Mutating an antibody Fv against a DUF2624 domain-containing protein

Target, a DUF2624 domain-containing protein from Bacillaceae (residues unprefixed): MNIIMQQLINQKINSITESEFIQLAHKHGYQVTPAQTKAIFKIIKAQRIDIGNRSQIDQILERLRTETDPYIAGVVDELFEQFQHYLD

Starting Fv (heavy chain H: and light chain L:, each numbered sequentially): VH: QVQLVQSGAEVKKPGSSVKVSCKASGGNLNNLYSSWVRQAPGQGLEYLGWIKPNIDIIKYNEKFKGRVTITADKSTSTAYMELSSLRSEDTAVYYCARFNFGVFFPNNFDYWGQGTMVTVSS VL: DVVMTQSPLSLPVTLGQPASISCRSSQSLEDWRGRLRLYWFQQRPGQSPRRLIYKVSNRASGVPDRFSGSGSGTDFTLKISRVEAEDVGVYYCMQFVKSRITFGQGTKLEIK

Predicted complex (target, then binder):
Amino acid sequence: MNIIMQQLINQKINSITESEFIQLAHKHGYQVTPAQTKAIFKIIKAQRIDIGNRSQIDQILERLRTETDPYIAGVVDELFEQFQHYLD
Amino acid sequence: QVQLVQSGAEVKKPGSSVKVSCKASGGNLNNLYSSWVRQAPGQGLEYLGWIKPNIDIIKYNEKFKGRVTITADKSTSTAYMELSSLRSEDTAVYYCARFNFGVFFPNNFDYWGQGTMVTVSS
Amino acid sequence: DVVMTQSPLSLPVTLGQPASISCRSSQSLEDWRGRLRLYWFQQRPGQSPRRLIYKVSNRASGVPDRFSGSGSGTDFTLKISRVEAEDVGVYYCMQFVKSRITFGQGTKLEIK
């Protein structure tokens, strides 16, 4: 994994606002409501995210799956997958 | 209902180029991987490359690097594949496809064009 | 590149009987999050391919439950519990690790 690119991705993820997240999801073709976004943010903002920390990301996705729903976990998982294309 | 419609069959001479189009109708598929796959007569599937149109990420099969160019026009929902310096072994049916690799989406469909026969002969 | 090897390449099956197709990869198909990036496609005679299974064992929308996928490491299997006439065609495994795609050679399933 490219360490400089990982740091840039982490900065973007950890600074993202709810409005920016909704726009990002829509840009990638996913529909999320403000209520769903609040639920997502409660989970993702509970810690500082490192996209290269596999254990942390898996725990976040599992919390999303159980505390919201599988569709929401799917959207976040797909958005994380898009970042991997930049790191390859 | 969404459909992928490809441009018609082509007969080409060696050394020339071909550009195949793939239009999505009945919906917007710009969030899906737009992939190109070919199949020579009696042979298996061979991957050419993909593009994610919404975010402009492109990856090619290194076997075709330098000869294949994949583009997309989001406003017309059309993807294009151009193969240059054609040879007889490039004779194949060329497919476009749209899909993602996610696990959780309840409607995780893939879409395929009808195929475009490209024949390369002298 | 990751090489995908299928066996058998030709699979004659009696209608109503099970079928099993093996796929082996030259490298691990684990992505950076430990998920296995293995997919199965079906191509019926004269038709475009369609996806059957994504990420080893997840059936795509509209795929009958007689199709199942399994595997780990570098060894993967597609099973059809009871072959029907419409299942005739060629089956391909595919990998998608590190943004790269390769297909197996294909397994031609026929009714004998």
């Amino acid at each position: 994994m490219n360490i400089i690119m990982q740091q840039l991705i982490n900065q973007k993820i950890n600074s993202i606002t709810e409005s920016e997240f909704i726009q990002l999801a829509h840009k990638h073709g996913y529909q999320v409501t403000p209520a769903q976004t609040k639920a997502i943010f409660k989970i993702i903002k509970a810690q500082r995210i490192d996209i290269g920390n596999r254990s942390q990301i898996d725990q976040i996705l599992e919390r999303l799956r159980t505390e919201t729903d599988p569709y929401i976990a799917g959207v976040v998982d797909e958005l994380f997958e898009q970042f991997q294309h930049y790191l390859d | 209902q969404v459909q992928l419609v490809q441009s018609g069959a082509e007969v080409k001479k060696p050394g020339s180029s071909v550009k195949v189009s793939c239009k999505a109708s009945g919906g917007n598929l710009n969030n899906l991987y737009s992939s190109w796959v070919r199949q020579a007569p009696g042979q298996g599937l061979e991957y050419l490359g993909w593009i994610k149109p919404n975010i402009d990420i492109i990856k090619y099969n290194e076997k075709f690097k330098g000869r294949v160019t994949i583009t997309a026009d989001k406003s017309t929902s059309t993807a294009y594949m151009e193969l240059s310096s054609l040879r007889s072994e490039d004779t194949a049916v060329y497919y476009c496809a749209r899909f993602n690799f996610g696990v959780f989406f309840p409607n995780n469909f893939d879409y395929w064009g009808q195929g475009t026969m490209v024949t390369v002969s002298s | 590149d990751v090489v995908m090897t299928q066996s058998p390449l030709s699979l004659p099956v009696t209608l109503g009987q099970p079928a099993s197709i093996s796929c082996r990869s030259s490298q691990s198909l684990e992505d950076w999050r430990g998920r296995l990036r293995l997919y199965w496609f079906q191509q019926r005679p004269g038709q475009s391919p369609r996806r059957l299974i994504y990420k080893v064992s997840n059936r795509a929308s509209g795929v009958p439950d007689r199709f199942s996928g399994s595997g780990s490491g570098t060894d993967f299997t597609l099973k059809i519990s009871r072959v029907e006439a419409e299942d005739v065609g060629v089956y391909y495994c595919m990998q998608f690790v590190k943004s790269r795609i390769t297909f197996g050679q294909g397994t031609k399933l026929e009714i004998k």

All structures and binding effects here are computed predictions, not experimental findings.

1. Q: H:I57 in CDR-H2 rests against target H85 and Y86, and L:K98 in CDR-L3 grazes D88. True or false: H:I57L with L:K98S would outperform the starting design.
A: False, they are predicted to roughly tie, and the start remains the running best. Leucine keeps H85 but loses Y86, while serine brushes Q84 and D88. Small gains and losses may cancel.

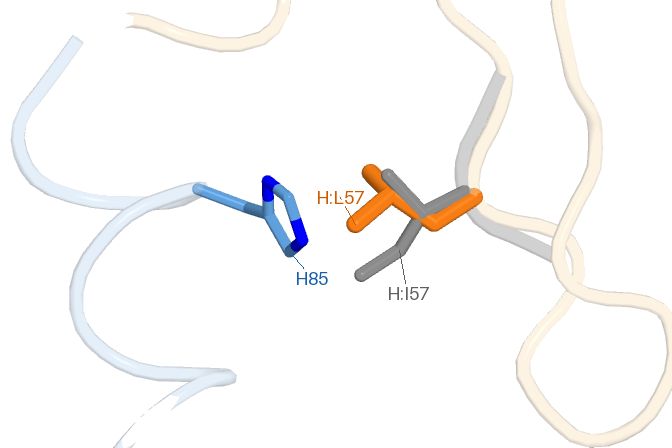
H:I57L beside target H85, with the old binder laid onto the new pose (old side chain gray, new orange, target blue). These views use one predicted model apiece and draw its polar contacts as dashes; the text counts only contacts that most of the models share.

2. Q: H:W50 in CDR-H2 lies against target H85, while L:R37 in CDR-L1 salt-bridges E81 and hydrogen-bonds Q84. Does H:W50Y with L:R37L strengthen or weaken the complex?
A: It is predicted to weaken it, and no reliable pose emerges. Leucine cannot pair with an acid, although either mutation could be responsible.

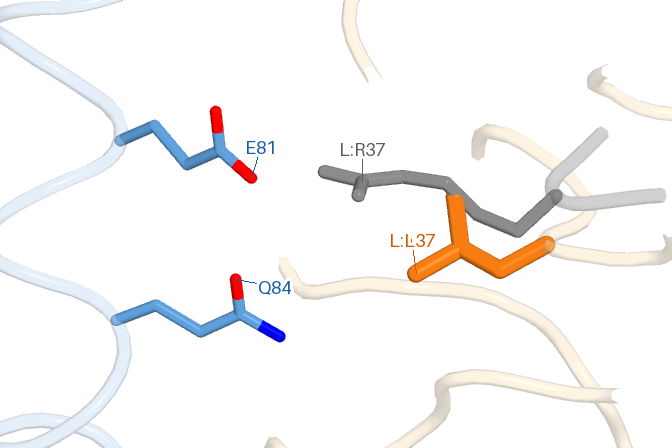
L:R37L with target E81 and Q84.

3. Q: H:F105 in CDR-H3 contacts target Y30, Y71, G74, V75 and E78. Is H:F105L likely to gain or lose affinity?
A: A large gain is predicted, making this the running best. Leucine retains Y30 and Y71, and new hydrogen bonds link H:Y33 to Q82, H:K52 to H28, and H:K59 to the H85 backbone. The smaller hydrophobic side chain may let neighboring loops settle better.

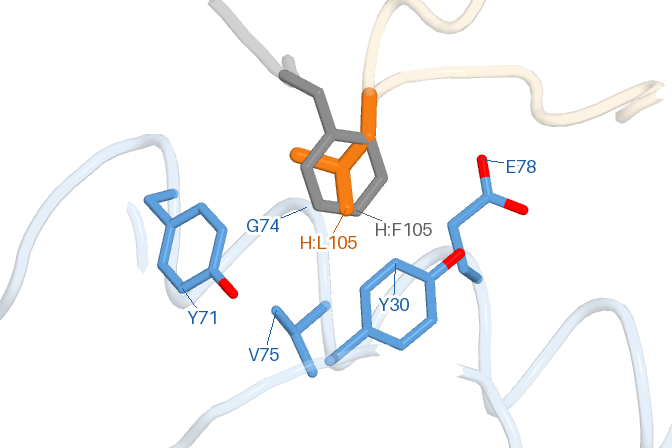
H:F105L with target Y30, Y71, G74, V75 and E78.

4. Q: H:D56 in CDR-H2 makes no lasting contact, while L:R37 pairs with target E81. Would you keep or drop H:D56T with L:R37I?
A: Drop it; predicted binding suffers badly. The pose becomes uncertain. Losing the salt bridge seems the likelier cause, though the mutations are not separated.

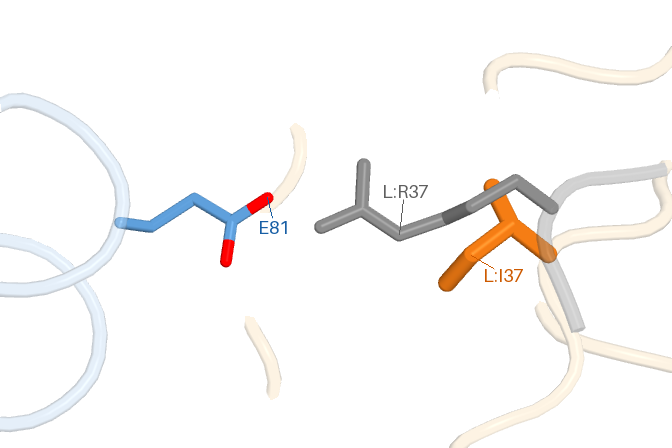
L:R37I with target E81.

5. Q: L:F96 in CDR-L3 leans on target H85. Does L:F96P weaken binding?
A: Yes, the predicted loss is large, with no dependable pose. Proline removes the aromatic contact and may distort the loop.

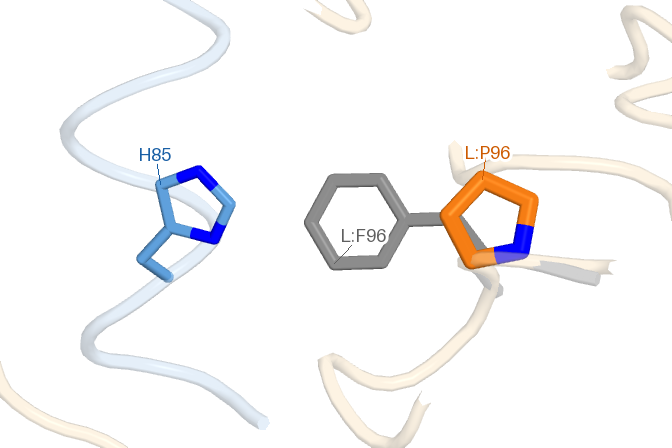
L:F96P with target H85.

6. Q: L:R37 salt-bridges target E81. Would swapping the running best for the L:R37G mutant improve binding?
A: No, a major predicted setback, and no convincing pose forms. This single mutation isolates the arginine, suggesting that its reach and positive charge matter beside E81.

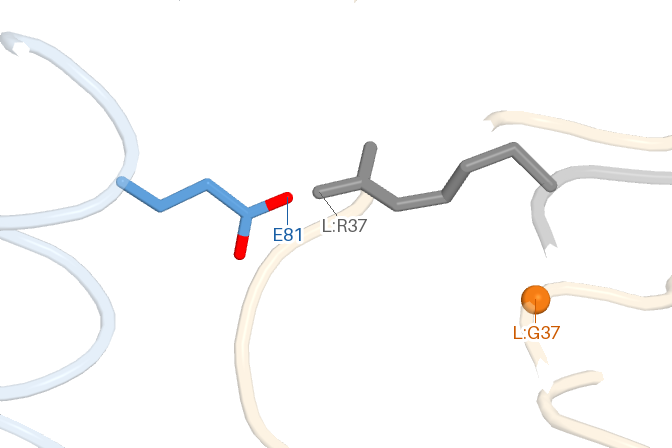
L:R37G with target E81.

7. Q: H:I57 contacts target H85 and Y86. L:W32 in CDR-L1 covers I51, I57, F80 and Q84 and hydrogen-bonds E81. True or false: H:I57L with L:W32Y would outperform the running best.
A: False, it is expected to underperform. Leucine keeps both partners. Tyrosine contacts F80, E81 and Q84 but loses both target isoleucines, so its smaller ring probably covers this hydrophobic patch less well.

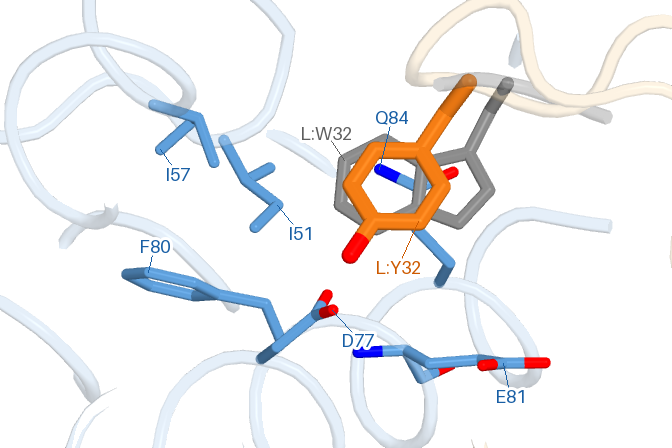
L:W32Y with target I51, I57, F80, E81 and Q84.

8. Q: H:Y33 in CDR-H1 hydrogen-bonds target Q82 and H85, and H:G102 in CDR-H3 grazes E78. Does H:Y33H with H:G102Y strengthen or weaken the complex?
A: It greatly weakens the modelled complex. The new tyrosine contacts E81 and hydrogen-bonds H85, but the new histidine scarcely reaches H85. The lost H:Y33 bonds or the added bulk could be responsible.

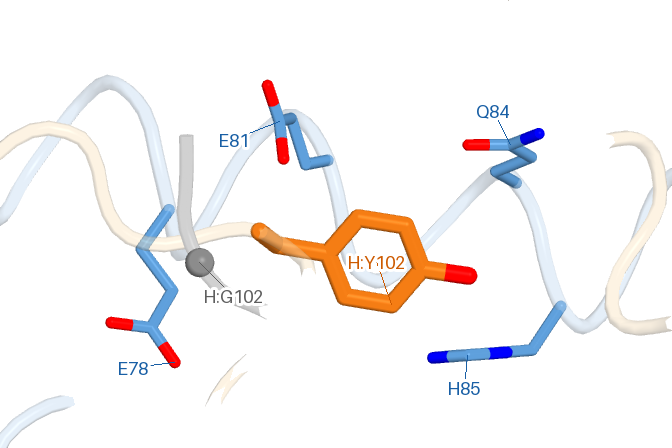
H:G102Y with target E78, E81, Q84 and H85.

9. Q: L:F96 sits against target H85. Is L:F96Y likely to gain or lose affinity?
A: It is predicted to lose affinity. Tyrosine only brushes H85, and H:K59 loses its bond to the D88 backbone. The added hydroxyl may not fit here.

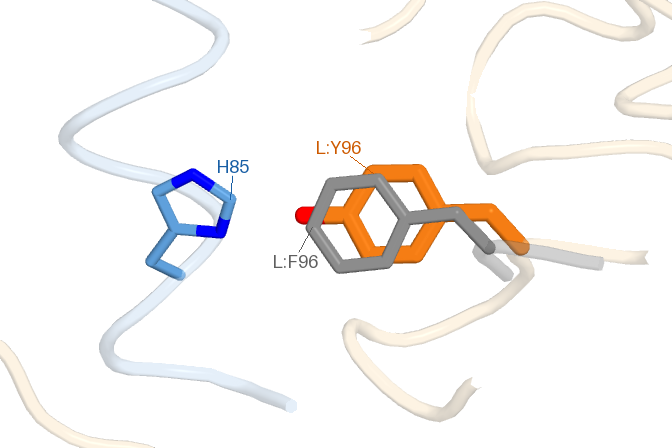
L:F96Y with target H85.

10. Q: H:I57 touches target H85 and Y86, while L:R33 in CDR-L1 salt-bridges D58 and D77. Would you keep or drop H:I57H with L:R33K?
A: Drop it; computed binding suffers. Histidine preserves both contacts. Lysine keeps D58 and meets L61 but loses D77, suggesting that spanning both acids takes arginine's broad guanidinium group.

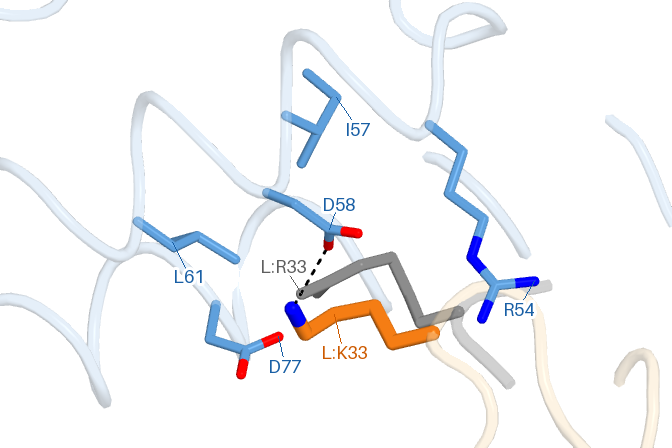
L:R33K with target D58, L61 and D77.

11. Q: L:K98 now lies against target D88. Does L:K98S weaken binding?
A: Yes, predicted binding falls sharply. Serine hardly reaches D88, and H:Y33, H:K59 and L:W32 lose hydrogen bonds, despite gains elsewhere. Mutant 1 carries this mutation without a net loss, so lysine's value probably depends on the surrounding sequence.

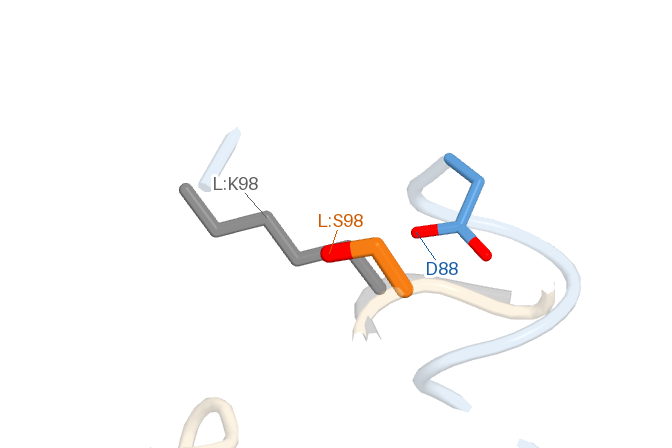
L:K98S with target D88.

12. Q: H:D56 has no stable partner, while L:R33 bridges target D58 and D77. Would adopting H:D56K with L:R33G improve the running best?
A: No, a predicted setback. Glycine merely skims I51 and R54, and the pose shifts. Losing the salt bridges plausibly removes an anchor, though H:D56K may contribute.

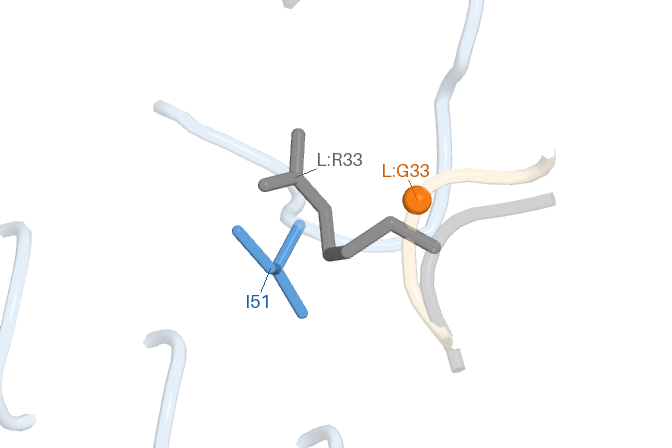
L:R33G near target I51, with the old binder laid onto the new pose.

13. Q: H:K52 in CDR-H2 hydrogen-bonds target H28 and rests on Q82. True or false: H:K52M would outperform the running best.
A: False, it is predicted to do far worse, with no trustworthy pose. Methionine is similarly long but lacks the charged amine, which therefore appears important.

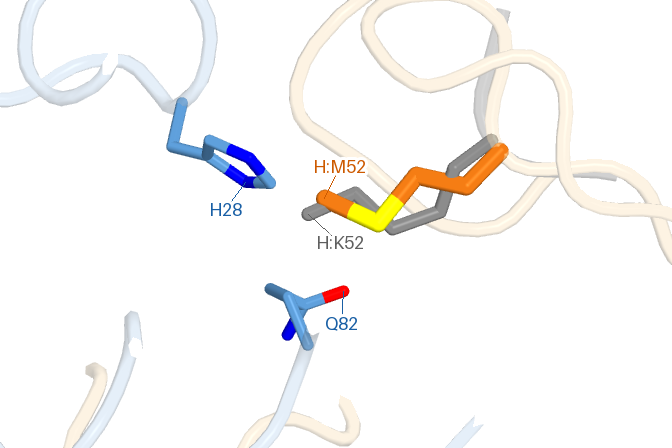
H:K52M near target H28 and Q82, with the mutant laid onto the earlier pose.

14. Q: H:K59 in CDR-H2 hydrogen-bonds the target backbone at H85 and D88. Does H:K59I strengthen or weaken the complex?
A: It is predicted to weaken it greatly. Isoleucine makes no lasting contact, presumably because its short, nonpolar side chain cannot bond to the target's C-terminal stretch.

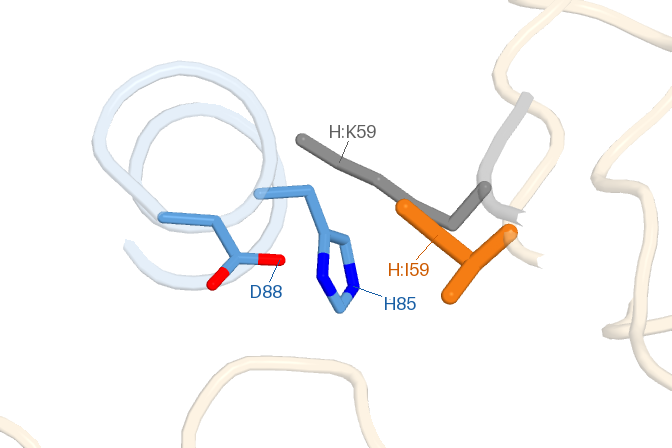
H:K59I with target H85 and D88.

15. Q: H:V103 in CDR-H3 hydrogen-bonds target E78 through its own backbone. Is H:V103W likely to gain or lose affinity?
A: It is predicted to gain affinity and becomes the running best. Tryptophan only grazes D77, and L:W32 loses its bond to E81, so the contacts do not explain the gain.

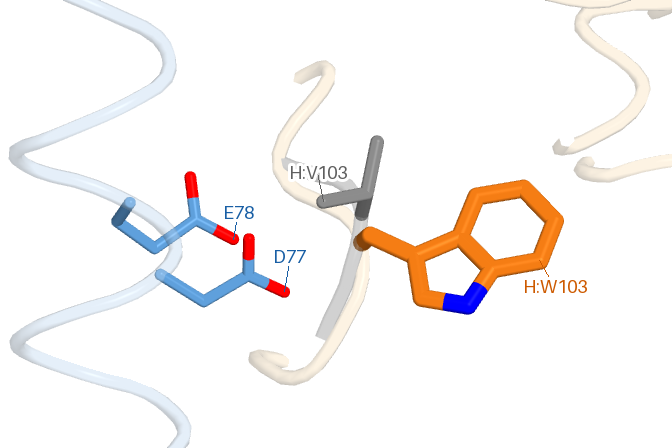
H:V103W with target D77 and E78.

16. Q: In CDR-H3, H:G102 skims target E78, and H:F104 lies on G74 and D77. Would you keep or drop H:G102S with H:F104L?
A: Keep it as the running best; predicted binding improves. Serine hydrogen-bonds E78, while leucine contacts A73, G74 and D77. A small donor and a compact hydrophobic residue may both suit this helix, but neither is tested alone.

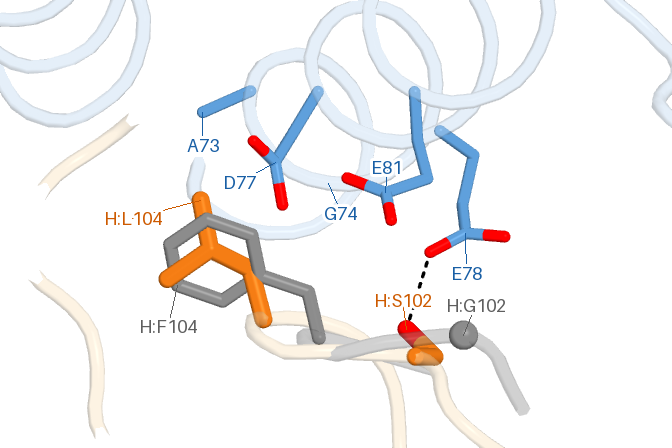
H:G102S and H:F104L with target A73, G74, D77 and E78.

17. Q: In CDR-H2, H:N54 hydrogen-bonds the backbone of target K27, and H:I57 contacts H85 and Y86. Does H:N54A with H:I57L weaken binding?
A: No, it strengthens predicted binding, and both mutations are kept. Alanine rests against K27, and leucine retains H85 and Y86. H:I57L also appears in a tie and a loss, so alanine may be the helpful change, but no mutant isolates it.

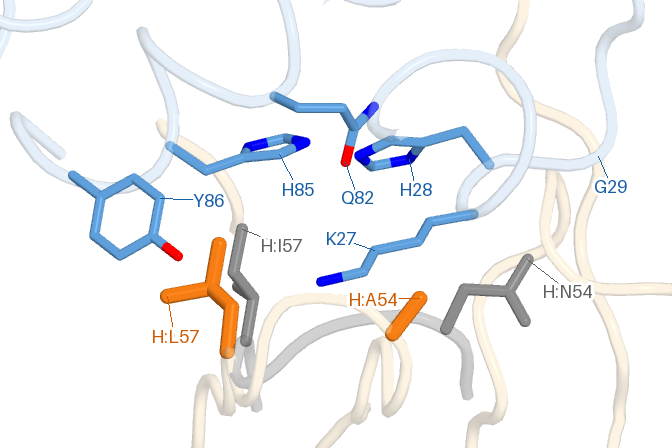
H:N54A and H:I57L with target K27, H28, H85 and Y86.

The overall best design carries H:N54A, H:I57L, H:G102S, H:V103W, H:F104L and H:F105L, and is predicted to bind far better than the start.

Final sequence: VH: QVQLVQSGAEVKKPGSSVKVSCKASGGNLNNLYSSWVRQAPGQGLEYLGWIKPAIDLIKYNEKFKGRVTITADKSTSTAYMELSSLRSEDTAVYYCARFNFSWLLPNNFDYWGQGTMVTVSS VL: DVVMTQSPLSLPVTLGQPASISCRSSQSLEDWRGRLRLYWFQQRPGQSPRRLIYKVSNRASGVPDRFSGSGSGTDFTLKISRVEAEDVGVYYCMQFVKSRITFGQGTKLEIK

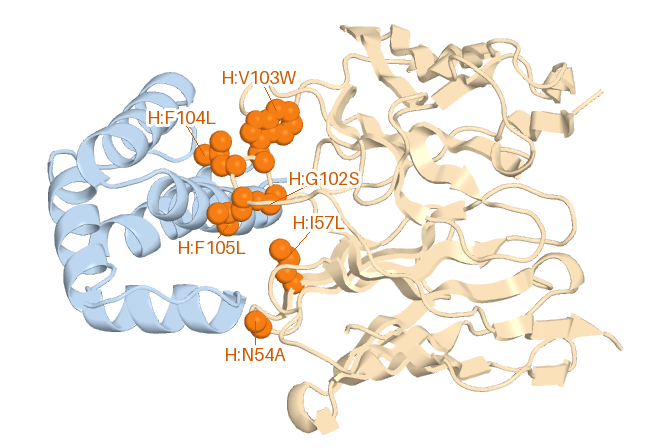
The final complex, with the target pale blue, the binder pale orange and mutated side chains as orange spheres.

Against this target, the predictions favor arginines facing the acidic helices: L:R33 at D58 and D77, and L:R37 at E81. L:R35 also pairs with D77 but is untested. Alongside them, the broad ring of L:W32 appears to suit target I51 and F80.

Around target H85, the predictions favor retaining the aromatic H:Y33, H:W50 and L:F96, with lysines H:K52, H:K59 and L:K98 reaching Q82, the terminal backbone and D88. In CDR-H3 they favor leucine at H:105 against Y30 and Y71, and tryptophan at H:103. Serine at H:102 with leucine at H:104 is supported only as a pair, as is alanine at H:54 with leucine at H:57.

The predictions argue against shortening or neutralizing the contacting arginines and lysines, shrinking the rings at H:33, H:50 or L:32 (each tested only in combination), and placing proline or tyrosine at L:96.